# Minibinder mutations against a DUF3791 domain-containing protein

The target is a DUF3791 domain-containing protein from Bacteroidales.

Target sequence: MIDVLVWNKYTRIVMQLAERLNISPERALNLFYNSKVYSFLLNKEYPLITMSDDYITDEIMLELQRKQE

Starting binder sequence: SKEELKEIFEELKEILEKASKEAKDSKELEKAVEKIFSKLYSVIKKISEEFAEALKKGFSELKEEAKDDKKLLEKIFLAAFLTFRREVLKDLQ

Predicted structure:
Amino acid sequence: MIDVLVWNKYTRIVMQLAERLNISPERALNLFYNSKVYSFLLNKEYPLITMSDDYITDEIMLELQRKQE
Amino acid sequence: SKEELKEIFEELKEILEKASKEAKDSKELEKAVEKIFSKLYSVIKKISEEFAEALKKGFSELKEEAKDDKKLLEKIFLAAFLTFRREVLKDLQ
Repeated sequence: MIDVLVWNKYTRIVMQLAERLNISPERALNLFYNSKVYSFLLNKEYPLITMSDDYITDEIMLELQRKQE
Repeated sequence: SKEELKEIFEELKEILEKASKEAKDSKELEKAVEKIFSKLYSVIKKISEEFAEALKKGFSELKEEAKDDKKLLEKIFLAAFLTFRREVLKDLQ
């Protein structure tokens, strides 16, 4: 089920990832949806959606950095 | 039908990308995108009223975030389109 607030928030996060990584929105979308952070966004017991876009984007960036190490 | 919807998404994605390259300014881009999203709305409405209403509301809100910047609008519309496609196809699983 699609929630407008959720869809718009995911769109903004994908945009932030594309900007920060200097990549296409399509590549950023794949990074977002394959991230563990995305799996936490699905968990209603932990409402990550209430965190800022910057916070969520930062968590994804940290996840990507750890995978490089 | 899930396969037919995927083909429609791909056709509309190509039209969106072409409109982004050909539009001179943000006004031209918005007009082209409104046509694309109206077509998507009519297709999605046949499948789910709930998804169609989400598309209409979300598109309206995202458009306001980047009113005067064509390059930002290009990115927002593509990201919104791709994100919507992913969410719809996930729920039709």

All structures and binding outcomes here are computed predictions rather than measurements.

## Binder helices 3 and 4

Owing to p.Ala80Gly and p.Leu82Glu, the complex is predicted to weaken sharply. In the starting template, helix 4 residue Ala80 rests on target Trp7 and hydrogen-bonds to it through the backbone, while Leu82 lies against target Glu26. The new design has no reliable pose. Glutamate may repel target Glu26 and glycine may loosen the helix, but the effects cannot be separated here.

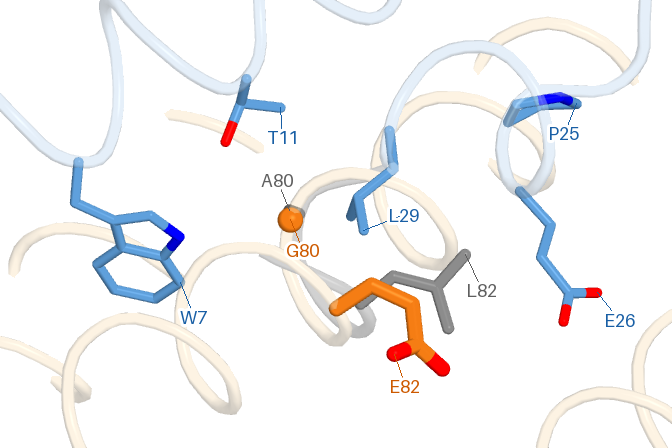
p.Ala80Gly and p.Leu82Glu near target Trp7 and Glu26, with old side chains gray, new ones orange and target residues blue. Dashes in these pictures mark polar contacts in a single prediction; a bond that most other predictions lack is treated as absent in the text.

It would seem that p.Glu61Arg and p.Thr83Val leave predicted affinity much higher. On helix 3, Arg61 gives up glutamate's hydrogen bond to target Asn8 and only grazes the surface. Val83 extends threonine's contact with target Trp7 to Tyr10, Thr11 and Leu29, so a methyl plausibly suits this largely nonpolar patch better than a hydroxyl. Binder Ala54 and Gly58 also gain backbone hydrogen bonds to target Trp7 and Asn8, respectively. Neither mutation is tested alone, and both enter the template.

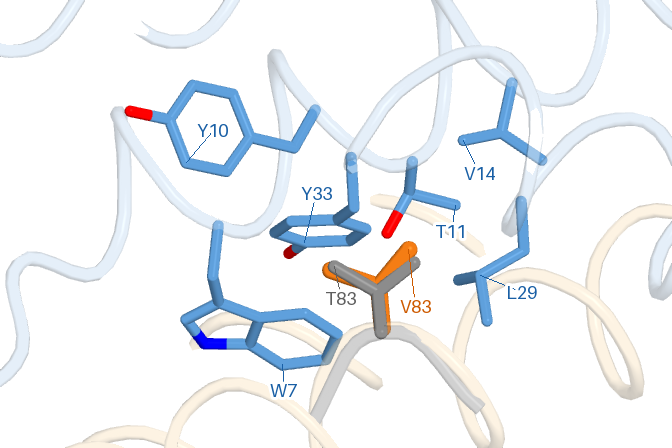
p.Thr83Val among target Trp7, Tyr10, Thr11 and Leu29.

Predicted binding with p.Ala79Leu and p.Arg86Met worsens. Leu79 presses on target Val14, Met15 and Pro25, which alanine only brushes, and Met86 keeps arginine's contact with target Tyr33. Binder Ala54, Leu62 and Ala80 all change their hold on target Trp7, so the added bulk may displace the helices. The template is unchanged.

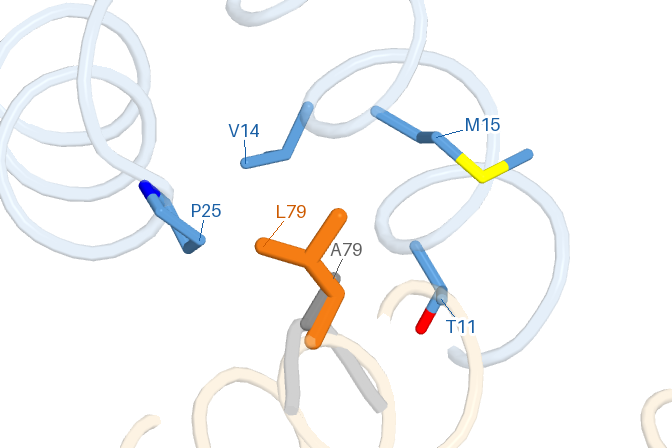
p.Ala79Leu beside target Val14, Met15 and Pro25.

Relative to the template, p.Gly58Ser and p.Leu82Met weaken the modelled association. Ser58 keeps the backbone hydrogen bond to target Asn8 and adds another through its side chain. Met82 covers target Pro25, Glu26 and Leu29, as leucine does. These contacts do not explain the decline, although binder Ala54 loses its hydrogen bond to target Trp7. Both mutations are dropped.

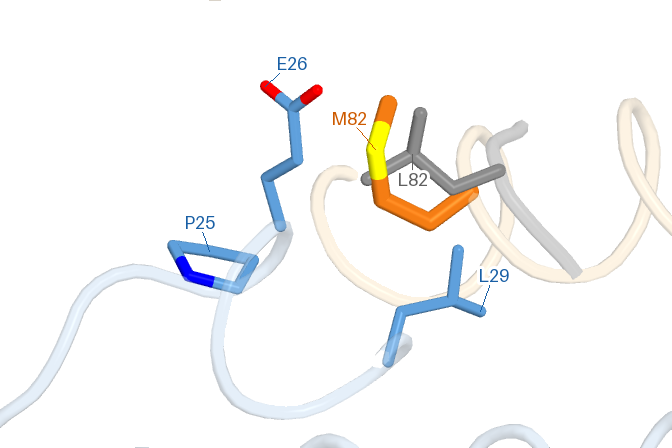
p.Leu82Met against target Pro25, Glu26 and Leu29.

According to the structural model, p.Leu55Tyr and p.Glu65Asp greatly decrease binding. Tyr55 leans on target Trp7, which leucine scarcely reaches, while Asp65 loses glutamate's salt bridge to target Arg12. Aspartate has the same charge but is probably too short, and the tyrosine ring may also crowd helix 3. Neither is kept.

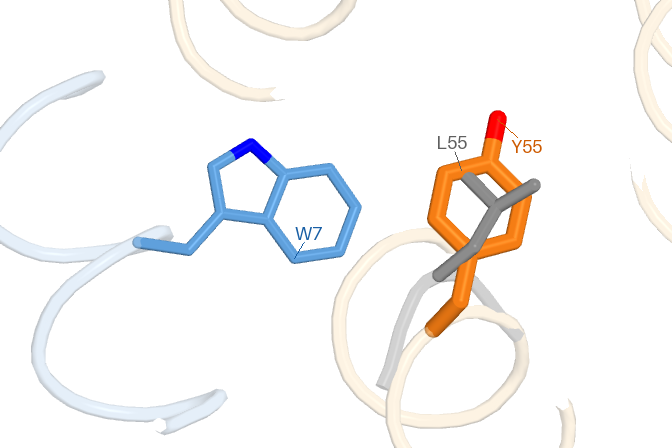
p.Leu55Tyr next to target Trp7.

## Around target Ile2 and Trp7

Owing to p.Ile76Thr and p.Phe84Asp, the modelled complex weakens greatly. Thr76 still meets target Met15. Asp84 stays against target Trp7 but loses phenylalanine's contact with target Ile2. Placing a carboxylate among nonpolar groups is a likely cost, since it must shed water, though the more polar threonine may contribute. The template stays.

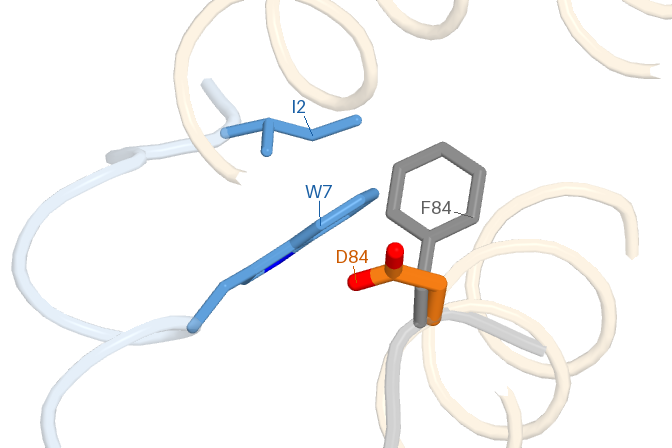
p.Phe84Asp near target Ile2 and Trp7.

It would seem that p.Ala80Leu and p.Phe84Arg leave predicted affinity far lower. Both original side chains sit on target Trp7, and the model cannot place this design with confidence. Leucine may overfill alanine's space. Position 84 has now carried each charge in a much weaker design, which suggests a preference for a nonpolar residue. Both mutations are discarded.

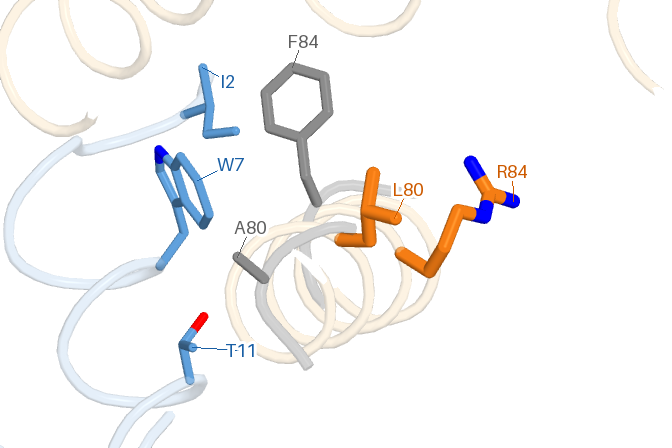
p.Ala80Leu and p.Phe84Arg laid onto the template's pose, with target Ile2, Trp7 and Thr11.

Modelled binding with p.Glu17Arg and p.Glu87Leu worsens considerably. On helix 1, Arg17 turns a like-charge encounter with target Glu26 into a salt bridge. Leu87 trades glutamate's packing on target Tyr10 and hydrogen bond to target Tyr33 for contact with target Ile2 and Trp7. The lost polar anchor may outweigh the new charge pair, and neither mutation is retained.

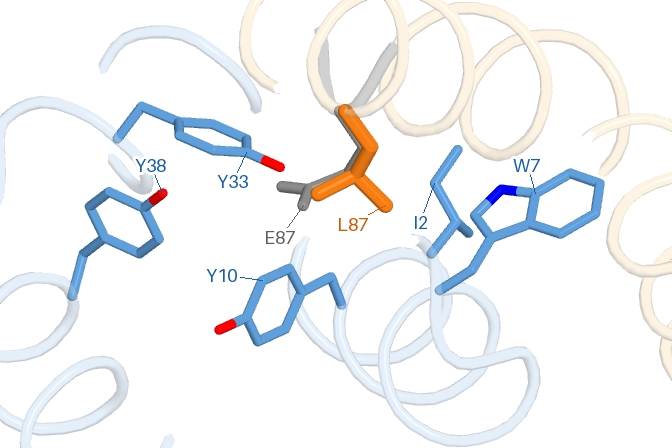
p.Glu87Leu with target Ile2, Trp7, Tyr10 and Tyr33.

Relative to the template, p.Lys57Gln and p.Leu62Arg substantially weaken the predicted association. Gln57 loses lysine's contact with target Val4. Leu62 lies across target Trp7, Asn8 and Thr11, whereas Arg62 abandons them and brings its positive charge near target Arg12. Lost packing and repulsion could both contribute. The template stands.

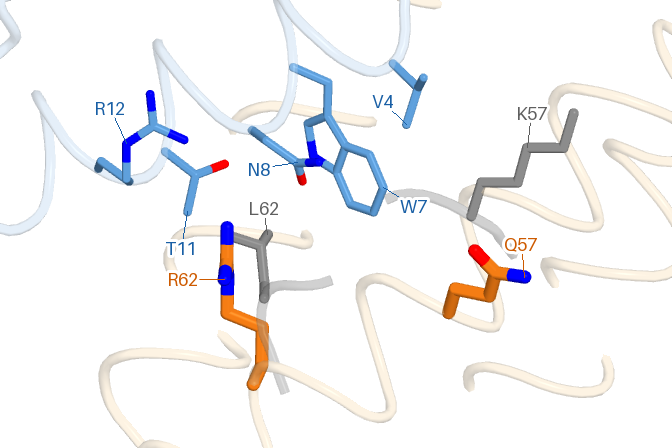
p.Lys57Gln and p.Leu62Arg near target Val4, Trp7, Asn8, Thr11 and Arg12.

According to the structural model, p.Lys13Leu and p.Ala54Gly decrease binding by a wide margin. Leu13 cannot form lysine's salt bridge to target Glu26. Gly54 loses alanine's packing on target Ile2 and its backbone hydrogen bond to target Trp7, perhaps because glycine makes helix 3 more flexible. Either loss could matter, and both mutations are left behind.

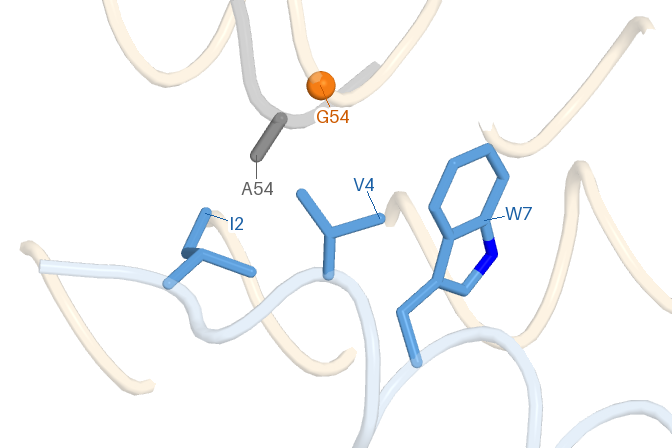
p.Ala54Gly near target Ile2, Val4 and Trp7.

## The target face from Tyr10 to Tyr38

Owing to p.Leu72Phe and p.Lys75Leu, the complex is expected to weaken severely. Both original helix 4 residues only skim target Met15, yet the design has no dependable pose. Such light contacts do not account for the result, and disturbed packing within the binder is only a guess. The template is retained.

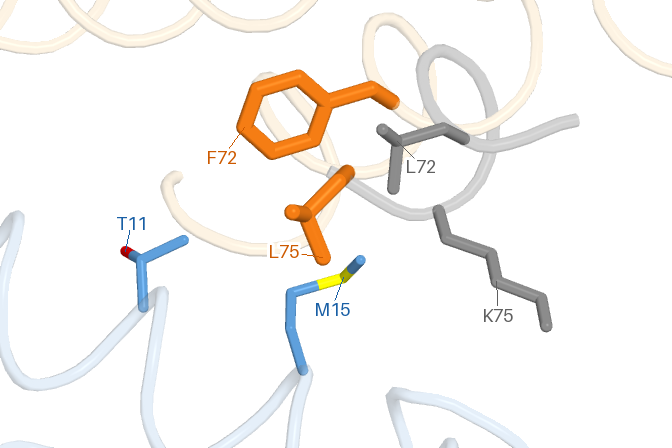
p.Leu72Phe and p.Lys75Leu laid onto the template's pose, with target Thr11 and Met15.

It would seem that p.Glu65Gln and p.Val83Ile leave computed affinity much lower. Neutral Gln65 loses the salt bridge to target Arg12. Ile83 keeps valine's contacts and adds target Val14 and Tyr33, but binder Ala54 and Gly58 lose their backbone hydrogen bonds to the target. Isoleucine may wedge the surfaces apart, although the missing salt bridge, also absent with Asp65, is an equally plausible cause. Neither mutation carries forward.

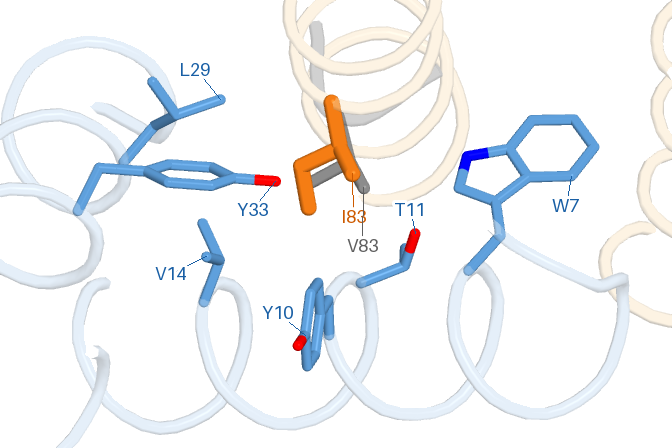
p.Val83Ile among target Trp7, Tyr10, Val14, Leu29 and Tyr33.

Predicted binding with p.Phe51Ile and p.Lys90Ile improves. On helix 3, Ile51 keeps phenylalanine's contact with target Ile2. Ile90 gives up lysine's hydrogen bond to target Tyr38 and sits only lightly against it and target Tyr33. The gain may arise indirectly, as binder Val88 now meets target Ile2 and binder Asp91 settles against target Met1 and Ile2. This design becomes the template, with the credit unassigned between its mutations.

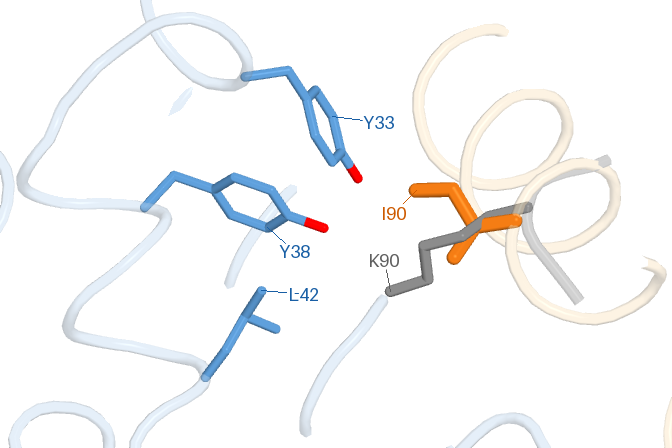
p.Lys90Ile near target Tyr33, Tyr38 and Leu42.

## Along the target from Met1 to Leu29

Relative to the new template, p.Lys57Glu and p.Asp91Val leave the predicted association about the same. Glu57 lies on target Val4 as lysine does, suggesting that this contact depends little on the sign of the charge. Val91 retains contact with target Ile2 but loses aspartate's packing on target Met1 and the hydrogen bond to its backbone. Binder Ala54's bond to target Trp7 also disappears, so neither bond seems indispensable. The template does not change.

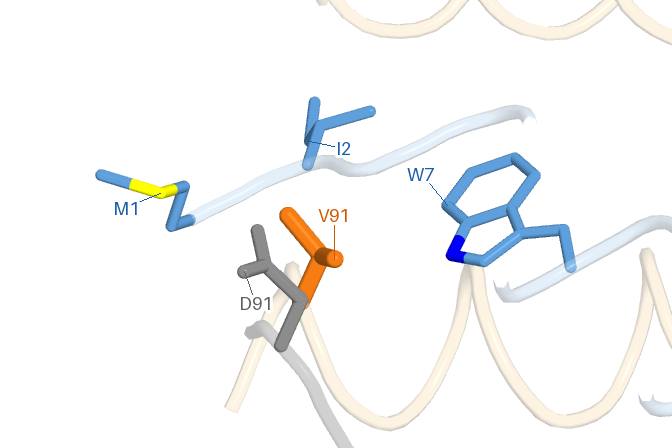
p.Asp91Val near target Met1, Ile2 and Trp7.

According to the structural model, p.Lys57Glu with p.Ala80Gly leaves binding essentially unaffected. Glu57 again rests on target Val4, while Gly80 loosens alanine's contact with target Trp7. This tolerance for glycine points to p.Leu82Glu as the likelier problem in the first design, though the templates differ. Neither mutation is adopted.

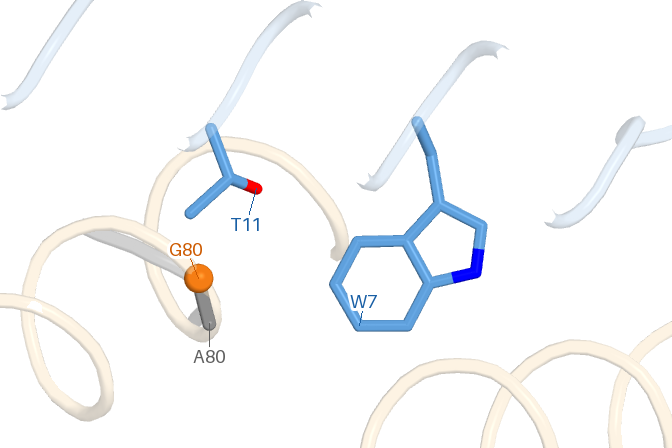
p.Ala80Gly beside target Trp7 and Thr11.

Owing to p.Ala80Asp and p.Leu82Ser, the complex is predicted to weaken drastically. Asp80 adds hydrogen bonds to target Trp7 and Thr11, but these may not repay the cost of enclosing a charge, and binder Ala54, Gly58 and Leu62 all lose interactions with the target. Ser82 gives up leucine's cover of target Pro25 and Glu26 and hardly reaches target Leu29. The template is kept.

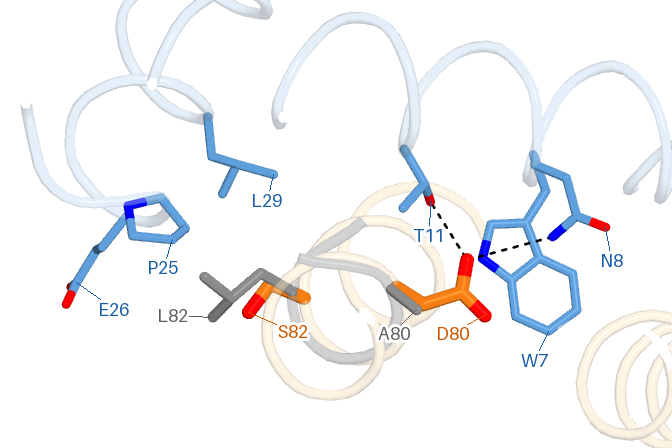
p.Ala80Asp and p.Leu82Ser with target Trp7, Thr11, Pro25, Glu26 and Leu29.

## What the target wants from a binder

The best design carries p.Phe51Ile, p.Glu61Arg, p.Thr83Val and p.Lys90Ile. It has a confidently modelled interface and is predicted to bind far better than the start.

Final binder sequence: SKEELKEIFEELKEILEKASKEAKDSKELEKAVEKIFSKLYSVIKKISEEIAEALKKGFSRLKEEAKDDKKLLEKIFLAAFLVFRREVLIDLQ

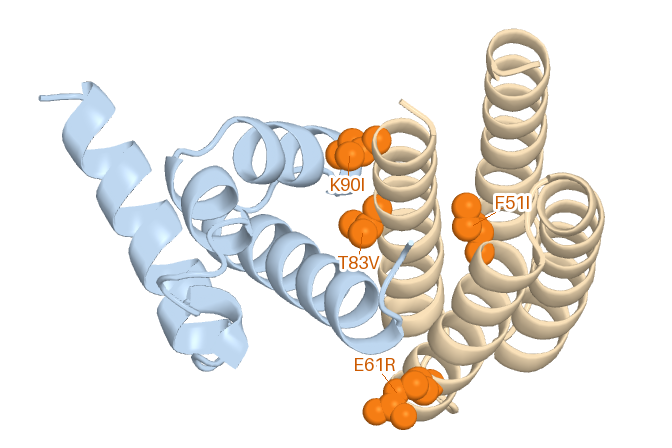
The final complex, with the target pale blue, the binder pale orange and side chains that differ from the start as orange spheres.

Because the mutations come in pairs, preferences at single positions are inferences. The predictions favor a closely fitted nonpolar center, with binder Leu62, Val83 and Phe84 around target Trp7, binder Ile51 and Val88 on target Ile2, and binder Leu82 over target Pro25, Glu26 and Leu29. They favor small residues at binder positions 54, 58, 79 and 80, with alanine or glycine acceptable at 80.

Around that center, they favor keeping binder Lys13 paired with target Glu26, binder Glu65 with target Arg12, and binder Glu87 with target Tyr33. Binder position 57 appears to accept lysine or glutamate, position 90 isoleucine, and position 91 aspartate or valine.

The predictions argue against charges at binder positions 62, 80, 82 and 84, against shortening or neutralizing binder Glu65, and against adding bulk merely to gain contact, since several designs with new contacts are predicted to bind less well.